# Mutating a minibinder against an anti-sigma factor antagonist

The target was an anti-sigma factor antagonist from Actinomycetes, possibly a single domain of the full protein.

Target sequence: MAHKISNSDFVSDSAELAGGTLTIATVSHGSIVALTVWGSIDLLTVPQLTEAVDEAVAGRPEGLIIDLTYTDFLSSVGMAALVNAHDAVLPSGGRFGVVAEGSSTARPIKLVGLDQTISLYATIEDALQALTEELAPATRRASA

Starting binder, 81 residues: SPTLEEKVMEKALEIIKVLMGRVDNSKDLVKLKLENIDLDEKTGEATFEDKNGKKWRWSFKYSVDEKTGDVKIISGKLEEL

Predicted starting complex, target first:
Amino acid sequence: MAHKISNSDFVSDSAELAGGTLTIATVSHGSIVALTVWGSIDLLTVPQLTEAVDEAVAGRPEGLIIDLTYTDFLSSVGMAALVNAHDAVLPSGGRFGVVAEGSSTARPIKLVGLDQTISLYATIEDALQALTEELAPATRRASA
Amino acid sequence: SPTLEEKVMEKALEIIKVLMGRVDNSKDLVKLKLENIDLDEKTGEATFEDKNGKKWRWSFKYSVDEKTGDVKIISGKLEEL
């Protein structure tokens, strides 16, 4: 649900002075979209991530990866945004994964148990391989 | 001291190298052209070829810190041409 507000400029003026902004790069790997995030994901910056996720999901990808390899910090609101991204992709049949390693991202995710719901990968290569295999023709689904 | 355009080029290149090095291990870009840098809208494009001859476009937005003049890439999209 992007901006459904009829006079929607209330939010846009608050982002211009955020000293903490994210850098978000979007790359498509066939039908899989990867968002790589630099910076700290917190209350001030999470709207930028949410907007990037909304744009990616609007394209109806078969897979979405949020790559936190270069993310310096992941707050609780950031983890909520990961849950929201998972929930936005899953109903349309899309696959979802998060790339995270180390104490600033993977450890908080594991500590709260979010990795029991969201697939967590050590590298973008591992995430791409896993999602690509799930999108392969049905012959690989012999008995699951 | 580098110009604003030179700072934008440097920051854009840092991101491009990370993205290409992870996808196809192409850290040596060829025919790189940083084009269409818009100082008012704070946008820009770069085109280049990877080691396999594939052509790419990086389209991005940047910000400039008013106190330091530091450039930061805010967002961007990497597309195969």

The site centered on the target's strand from Thr23 to Val27, with Trp38, Asp67, Tyr70 and Ile124 nearby. The binder's fourth strand paired with that strand through backbone hydrogen bonds, while its first helix lay across the neighboring side chains.

All structures, and all gains, losses and ties in binding, were computed rather than measured. Each step mutated the incumbent, the best binder so far, and was compared with it.

## Step 1: Leu19Tyr and Leu78Tyr

The binder's Leu19, in the first helix, packed against target Ala25 and Val27. Leu78, in the fourth strand, also touched Val27 and shared backbone hydrogen bonding with target Thr26. With both changed to tyrosine, the binder was predicted to grip far worse. No reliable complex emerged. The rings may have crowded Val27, though neither could be blamed alone.

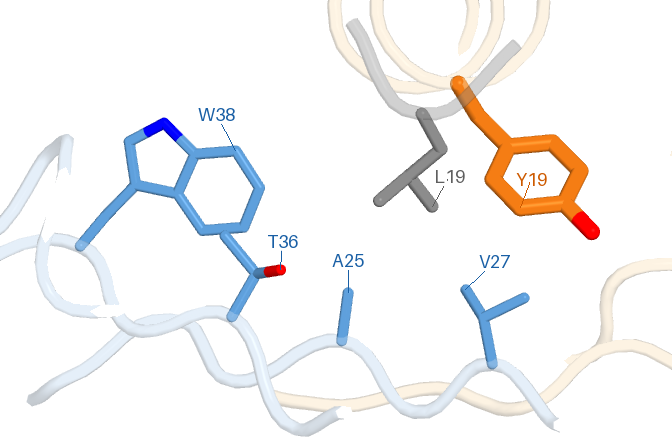
Leu19Tyr laid onto the earlier pose near target Ala25, Val27, Thr36 and Trp38, with the old side chain gray, the new one orange and target residues blue. The close-ups each come from a single predicted structure, whose polar contacts are dashed; a bond that most other predictions lack is treated as absent in the text.

## Step 2: Arg22Gln

Arg22, in the binder's first helix, formed a salt bridge with target Asp67 and rested on Tyr70 and Ile124. Following Arg22Gln, the target was expected to be bound about as well as by the incumbent. Glutamine kept the Ile124 contact and hydrogen-bonded to target His29 and Thr36, perhaps offsetting the lost salt bridge. The starting design stayed.

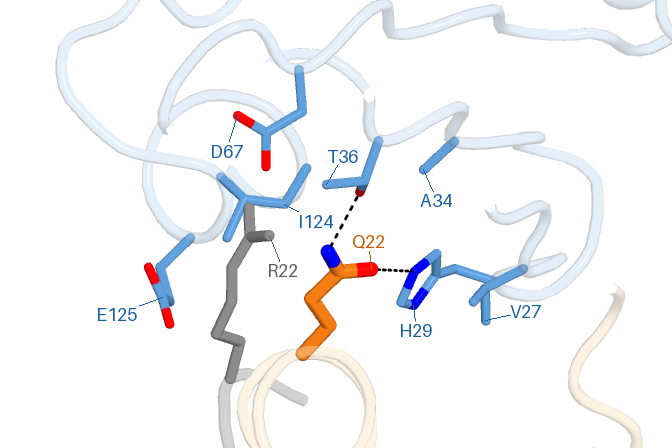
Arg22Gln among target His29, Thr36, Asp67 and Ile124.

## Step 3: Lys72Arg and Lys77Arg

On the binder's fourth strand, Lys72 hydrogen-bonded to target Thr21, including its backbone, and Lys77 lay against target Thr26. The double arginine variant was affinity-neutral in the modelled complex and was not kept. Arg72 still bonded to Thr21, though no longer to its backbone, and Arg77 still met Thr26. Similar length and charge probably explained the tie.

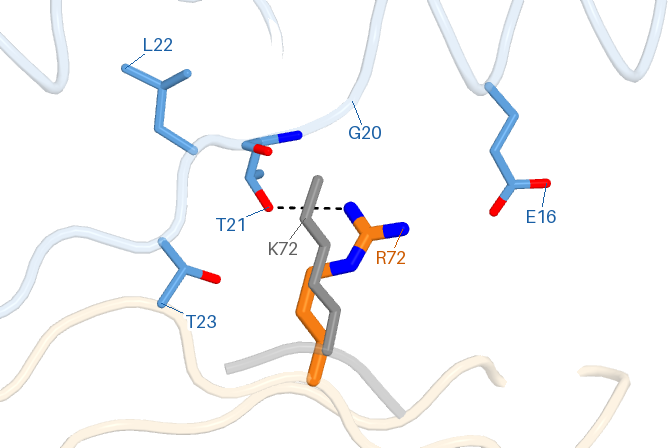
Lys72Arg beside target Thr21, Leu22 and Thr23.

## Step 4: Ile74Tyr and Leu78Gln

The backbone of binder Ile74 paired with target Ile24 and bonded to Gln48, while Leu78 paired with Thr26 and covered Val27. Binding-wise, the variant was predicted to be severely impaired. It could not be placed with confidence. Added bulk at 74 or a polar amide against Val27 might have disturbed the strand pairing.

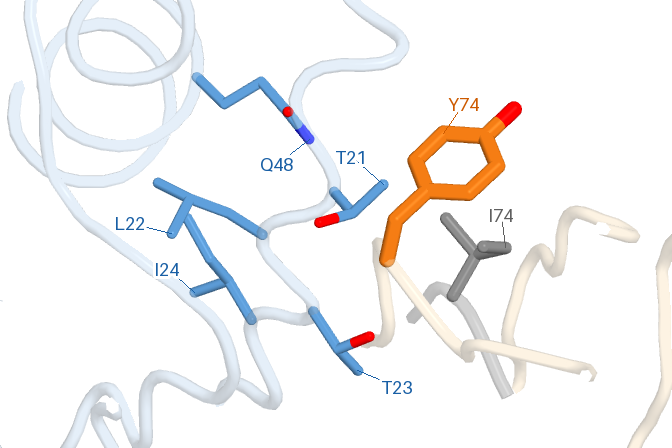
Ile74Tyr near target Thr23, Ile24 and Gln48.

## Step 5: Ile15Tyr and Trp58Leu

Ile15, in the binder's first helix, leaned on target Trp38, and Trp58, in its third strand, touched target Ala25. In the presence of both mutations, computed binding appeared greatly diminished. No dependable pose was found. Tyrosine may have crowded Trp38, or removing tryptophan may have left a cavity.

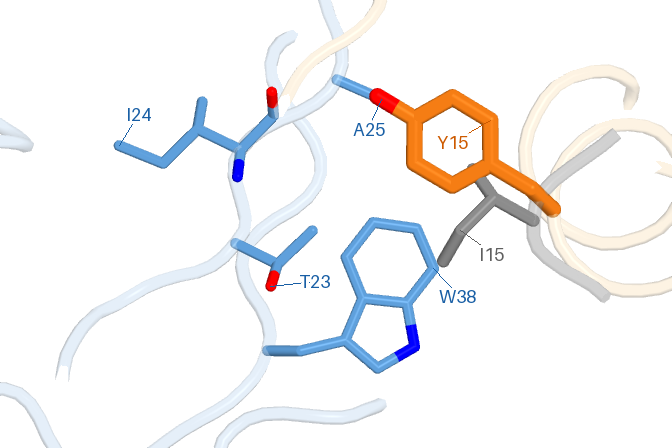
Ile15Tyr near target Thr23, Ala25 and Trp38.

## Step 6: Gly76Val and Lys77Thr

Binder Gly76 paired through its backbone with target Ile24 and Thr26, and Lys77 packed against Thr26. In terms of predicted binding, the pair was a step backward. Val76 kept the pairing and touched target Ala25, but binder Trp58 lost its contact there, and Thr77 only grazed Thr26. Valine may have taken space that tryptophan needed, although the shorter side chain at 77 could also have mattered.

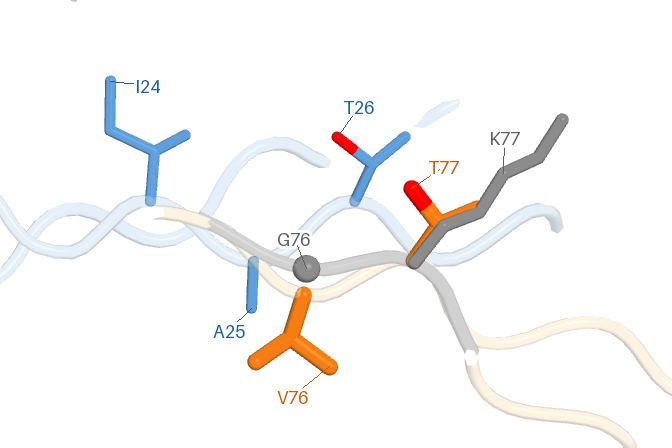
Gly76Val and Lys77Thr along target Ile24, Ala25 and Thr26.

## Step 7: Val23Ala and Leu78Trp

Val23, in the binder's first helix, just brushed target His29, while Leu78 sat against target Val27. With these mutations, the modelled binder gripped much worse. Its placement was uncertain. An oversized ring at 78 was a plausible cause, but the alanine was never tested separately.

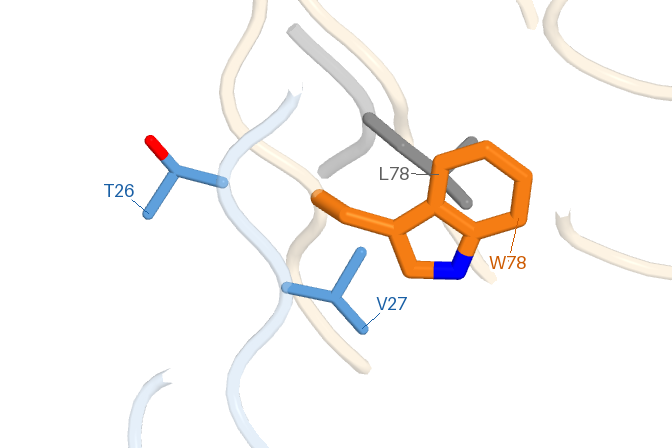
Leu78Trp beside target Thr26 and Val27.

## Step 8: Leu78Met

Here binder Leu78, the partner of target Thr26 and Val27, changed alone. Following Leu78Met, the target was predicted to be held about as well as before. Methionine kept both contacts and extended the backbone pairing to target Ser28. Binder Leu19 also reached target Thr36, and binder Trp56 reached Val27. A flexible, nonpolar chain apparently fitted, but the extra contacts brought no gain and leucine stayed.

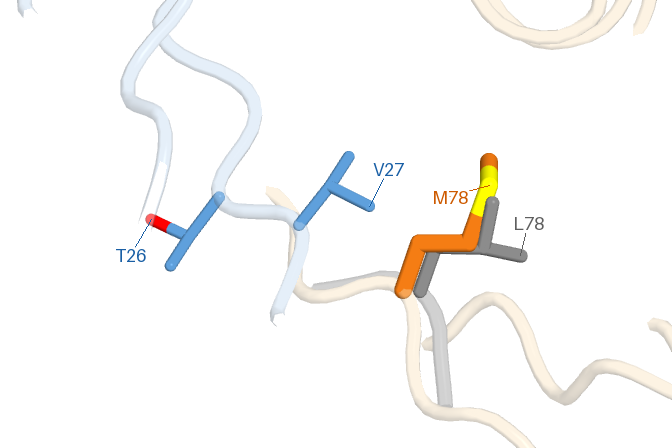
Leu78Met beside target Thr26 and Val27.

## Step 9: Leu19Ala

Binder Leu19 covered target Ala25 and Val27. In the computed complex, Leu19Ala was a strongly affinity-reducing change. Alanine scarcely reached either residue, and new contacts from binder Ile15 to target Thr23 and binder Lys72 to target Thr21 did not compensate. Leucine's bulk seemed necessary to fill this hydrophobic patch.

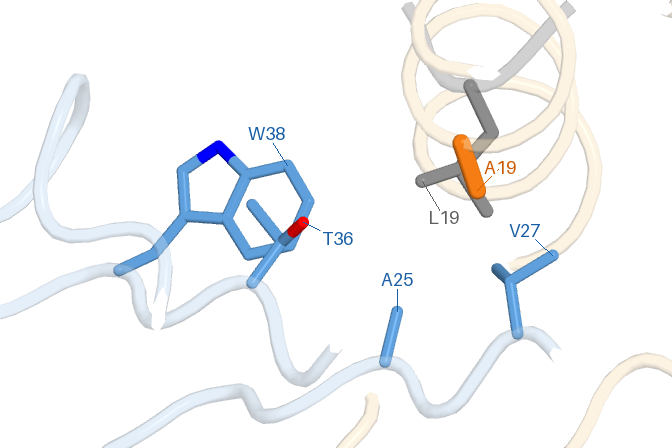
Leu19Ala facing target Ala25, Val27, Thr36 and Trp38.

## Step 10: Ile73Phe and Gly76Gln

Binder Ile73 packed against target Thr23 and bonded to it through the backbone, while Gly76 paired with target Ile24 and Thr26. Binding-wise, the variant was expected to be badly impaired. It gave no trustworthy complex. Both mutations added volume along the paired strand, so either might have pushed it away.

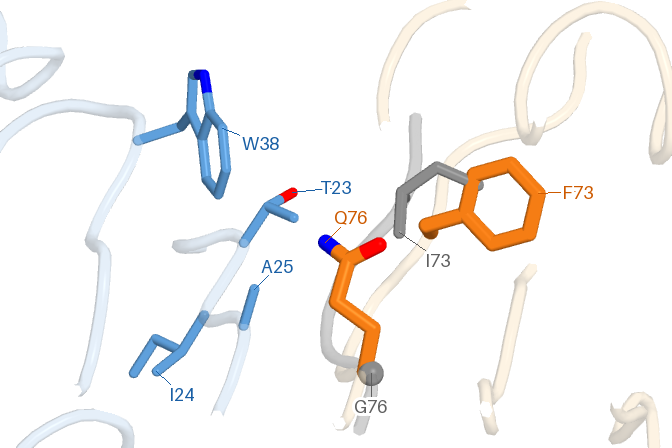
Ile73Phe and Gly76Gln near target Thr23, Ile24, Ala25 and Trp38.

## Step 11: Leu19Met

Methionine replaced binder Leu19 over target Ala25 and Val27. In its presence, predicted binding appeared diminished. Met19 touched the same residues, so the contacts did not explain the loss. Leucine's branched shape may have fitted more snugly than a flexible chain of similar size.

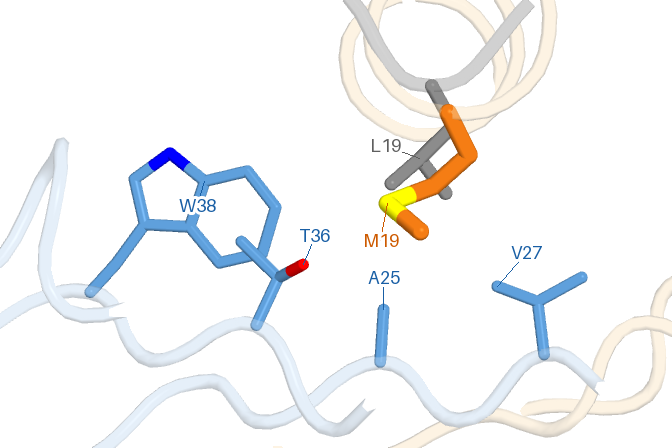
Leu19Met facing target Ala25, Val27, Thr36 and Trp38.

## Step 12: Gly76Tyr

Binder Gly76 met target Ile24 and Thr26 through backbone alone. In terms of computed binding, Gly76Tyr was a large step backward. No convincing pose remained. This single mutation suggested that there was little room for a side chain where the strands met.

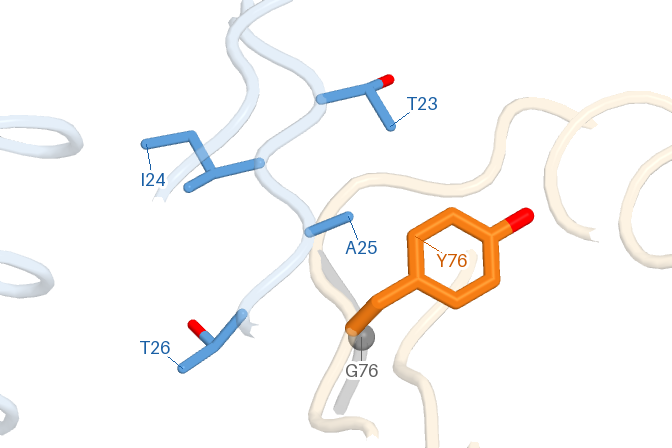
Gly76Tyr against the target strand from Thr23 to Thr26.

## Step 13: Arg22Pro

Binder Arg22 reached from the first helix to target Asp67, Tyr70 and Ile124. With Arg22Pro, the binder was predicted to grip far worse. The complex could not be modelled reliably. Proline offers neither arginine's nor glutamine's polar groups, and it may also have distorted this part of the helix.

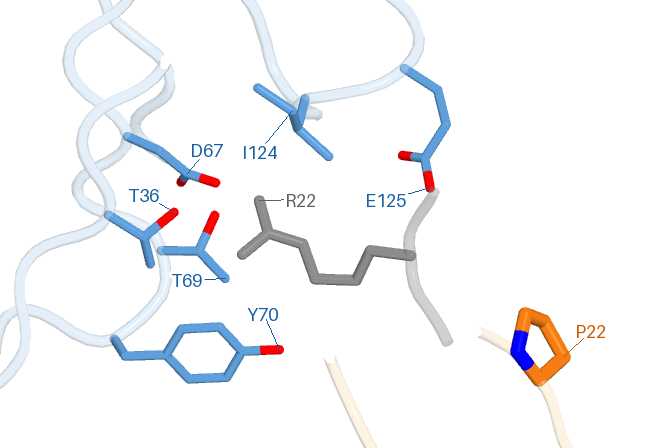
Arg22Pro laid onto the earlier pose near target Thr36, Asp67, Tyr70 and Ile124.

## Step 14: Glu45Ile and Ser75Lys

Glu45, in the binder's second strand, had no persistent target contact, and Ser75, in the fourth, skimmed target Ile24. Following these mutations, the target was expected to be bound better than by the incumbent. Lys75 formed a salt bridge with Glu55 on a target helix, while Ile45 made no steady contact. The charge pair was the likelier cause, though it was not isolated. Both mutations were carried forward.

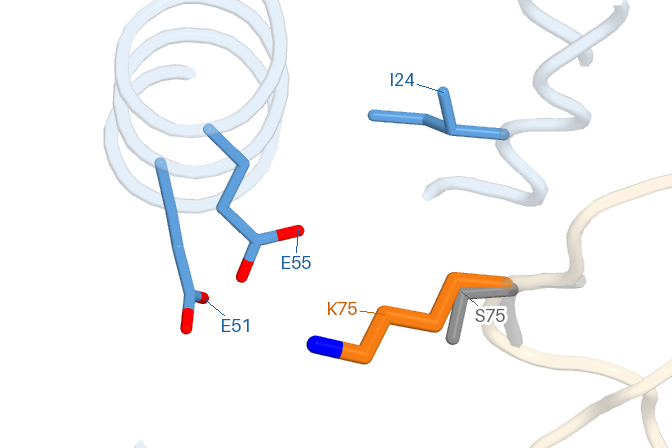
Ser75Lys near target Ile24, Glu51 and Glu55.

## Step 15: Arg22Gln

In the new incumbent, binder Arg22 still formed its salt bridge with target Asp67 and touched Ile124. Arg22Gln was now an affinity-enhancing change in the modelled complex, and it was kept. The pose shifted, with glutamine bonding to target Thr36 and retaining Ile124. Since the same mutation had tied in step 2, its value apparently depended on the background, though the contacts did not show why.

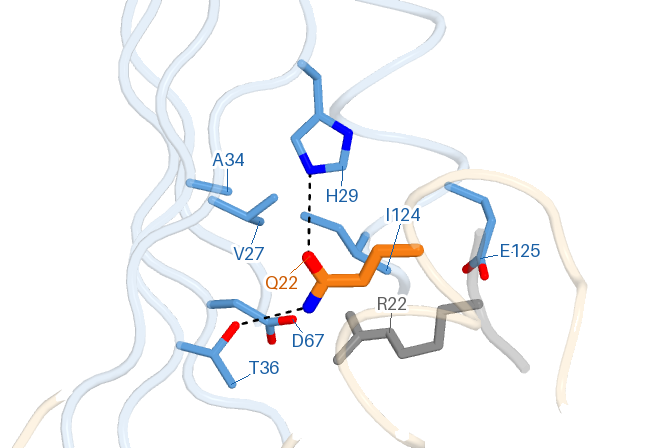
Arg22Gln among target His29, Thr36, Asp67 and Ile124.

## Step 16: Ile15Pro

Binder Ile15 packed against target Trp38. Binding-wise, the proline variant was predicted to be improved, and it became the incumbent. Pro15 stayed on Trp38, binder Glu14 gained packing and a hydrogen bond with that tryptophan, and binder Leu19 reached target Thr26. Proline usually strains a helix, but here its compact ring, or a slight bend, may have let its neighbors settle closer.

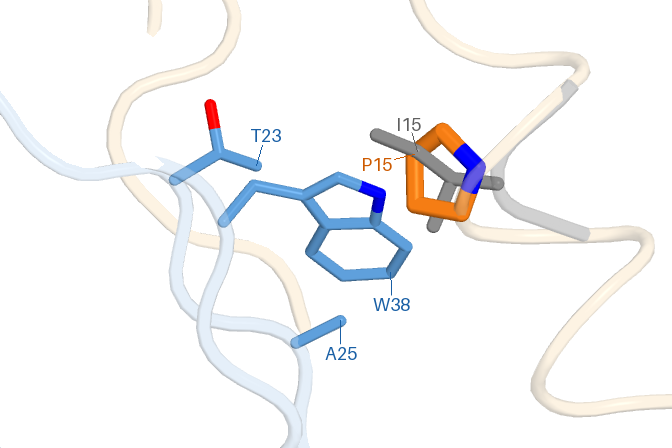
Ile15Pro near target Thr23, Ala25 and Trp38.

## Step 17: Val30Leu and Lys72Gln

Val30, in a binder loop, had no lasting target contact, while Lys72 touched and hydrogen-bonded to target Thr21. In the presence of both mutations, computed binding appeared essentially unaffected, and neither was kept. Gln72 retained only the packing, and binder Ile74 regained its backbone bond to target Gln48. Leu30 made no steady contact. The lysine's hydrogen bonds therefore seemed replaceable.

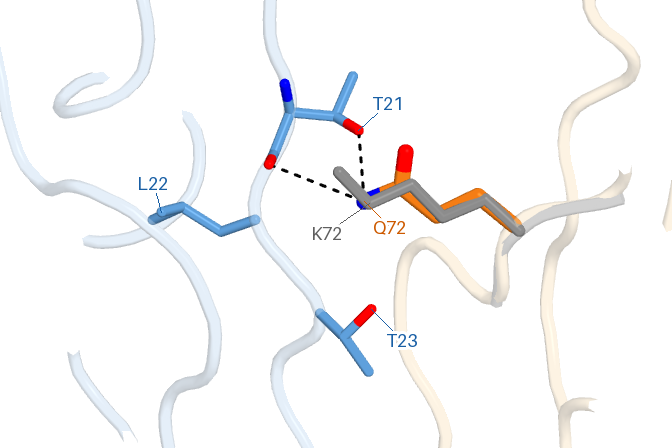
Lys72Gln beside target Thr21, Leu22 and Thr23.

## Step 18: Lys55Arg and Phe60Trp

Binder Lys55 and Phe60 lay in the third strand, neither in steady contact with the target. In terms of predicted binding, the pair was a setback. The new residues made no steady contact either, yet binder Glu14 lost target Trp38 and binder Leu19 lost target Thr26. The effect was presumably indirect, perhaps from the larger ring nudging the first helix.

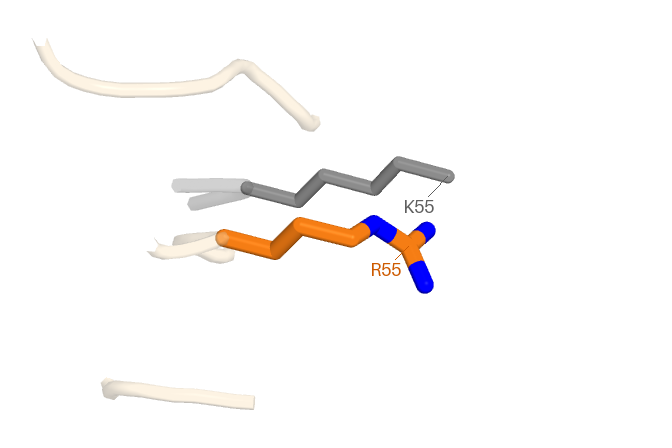
Lys55Arg, with no target residue close enough to be drawn.

## Step 19: Lys72Leu and Gly76Glu

Binder Lys72 bonded to target Thr21, and Gly76 paired with target Ile24 and Thr26. With these mutations, the binder was expected to grip far worse. Leu72 kept only packing against Thr21, while Glu76 stayed paired and pressed on target Ala25. The pose shifted, separating binder Glu14 from target Trp38 and binder Leu19 from target Thr26. Given the earlier results at both positions, a charged side chain crowded against Ala25 was the stronger suspect.

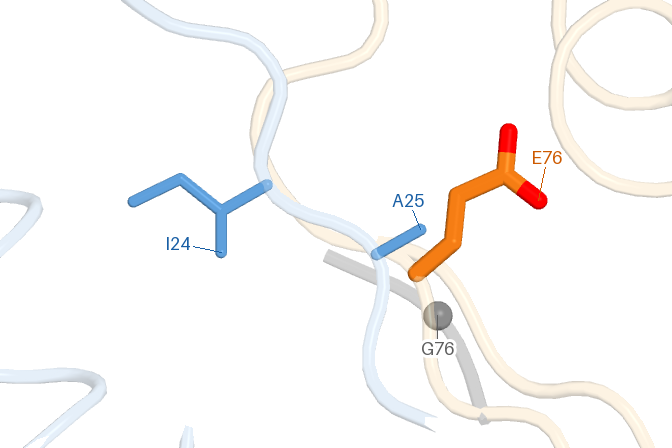
Gly76Glu beside target Ile24 and Ala25.

## The final design

The best design came from step 16 and carried Ile15Pro, Arg22Gln, Glu45Ile and Ser75Lys. It was predicted to bind far better than the start, with a confidently modelled interface.

Final sequence: SPTLEEKVMEKALEPIKVLMGQVDNSKDLVKLKLENIDLDEKTGIATFEDKNGKKWRWSFKYSVDEKTGDVKIIKGKLEEL

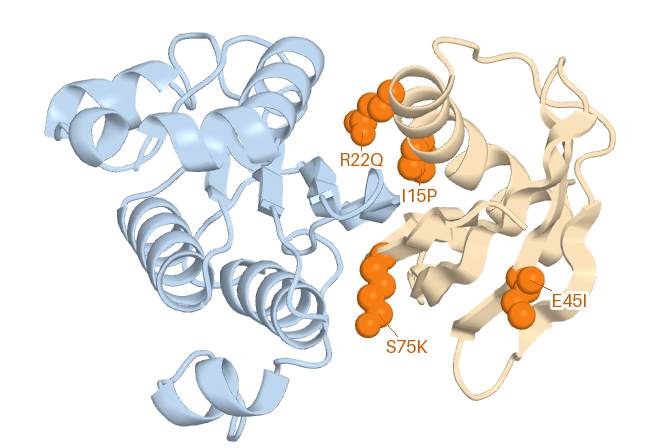
The final complex, with the target pale blue, the binder pale orange and side chains that differ from the start as orange spheres.

## What this target wants from a binder

The predictions favored a binder strand paired with target Ile24 and Thr26 through the backbones of positions 74, 76 and 78. Glycine suited 76, where every variant with a side chain fared worse, although only tyrosine was tried alone. Leucine or methionine suited 78, against target Val27. Lysine at 75 reached target Glu55 in a favored double mutant, while 72 tolerated arginine or glutamine and 77 tolerated arginine.

On the helix, the predictions favored leucine at 19 over target Ala25 and Val27, with even methionine falling short. Compact proline at 15 joined binder Glu14 and Val18 around target Trp38. At 22, glutamine bonding to target His29 and Thr36 matched or beat arginine and its salt bridge.

The predictions argued against shrinking 19, placing proline at 22 or adding bulk at 76. Variants that introduced aromatic rings at 15, 19, 60, 73, 74 or 78 also lost predicted binding, but each carried a second mutation, so those rings remained suspects only.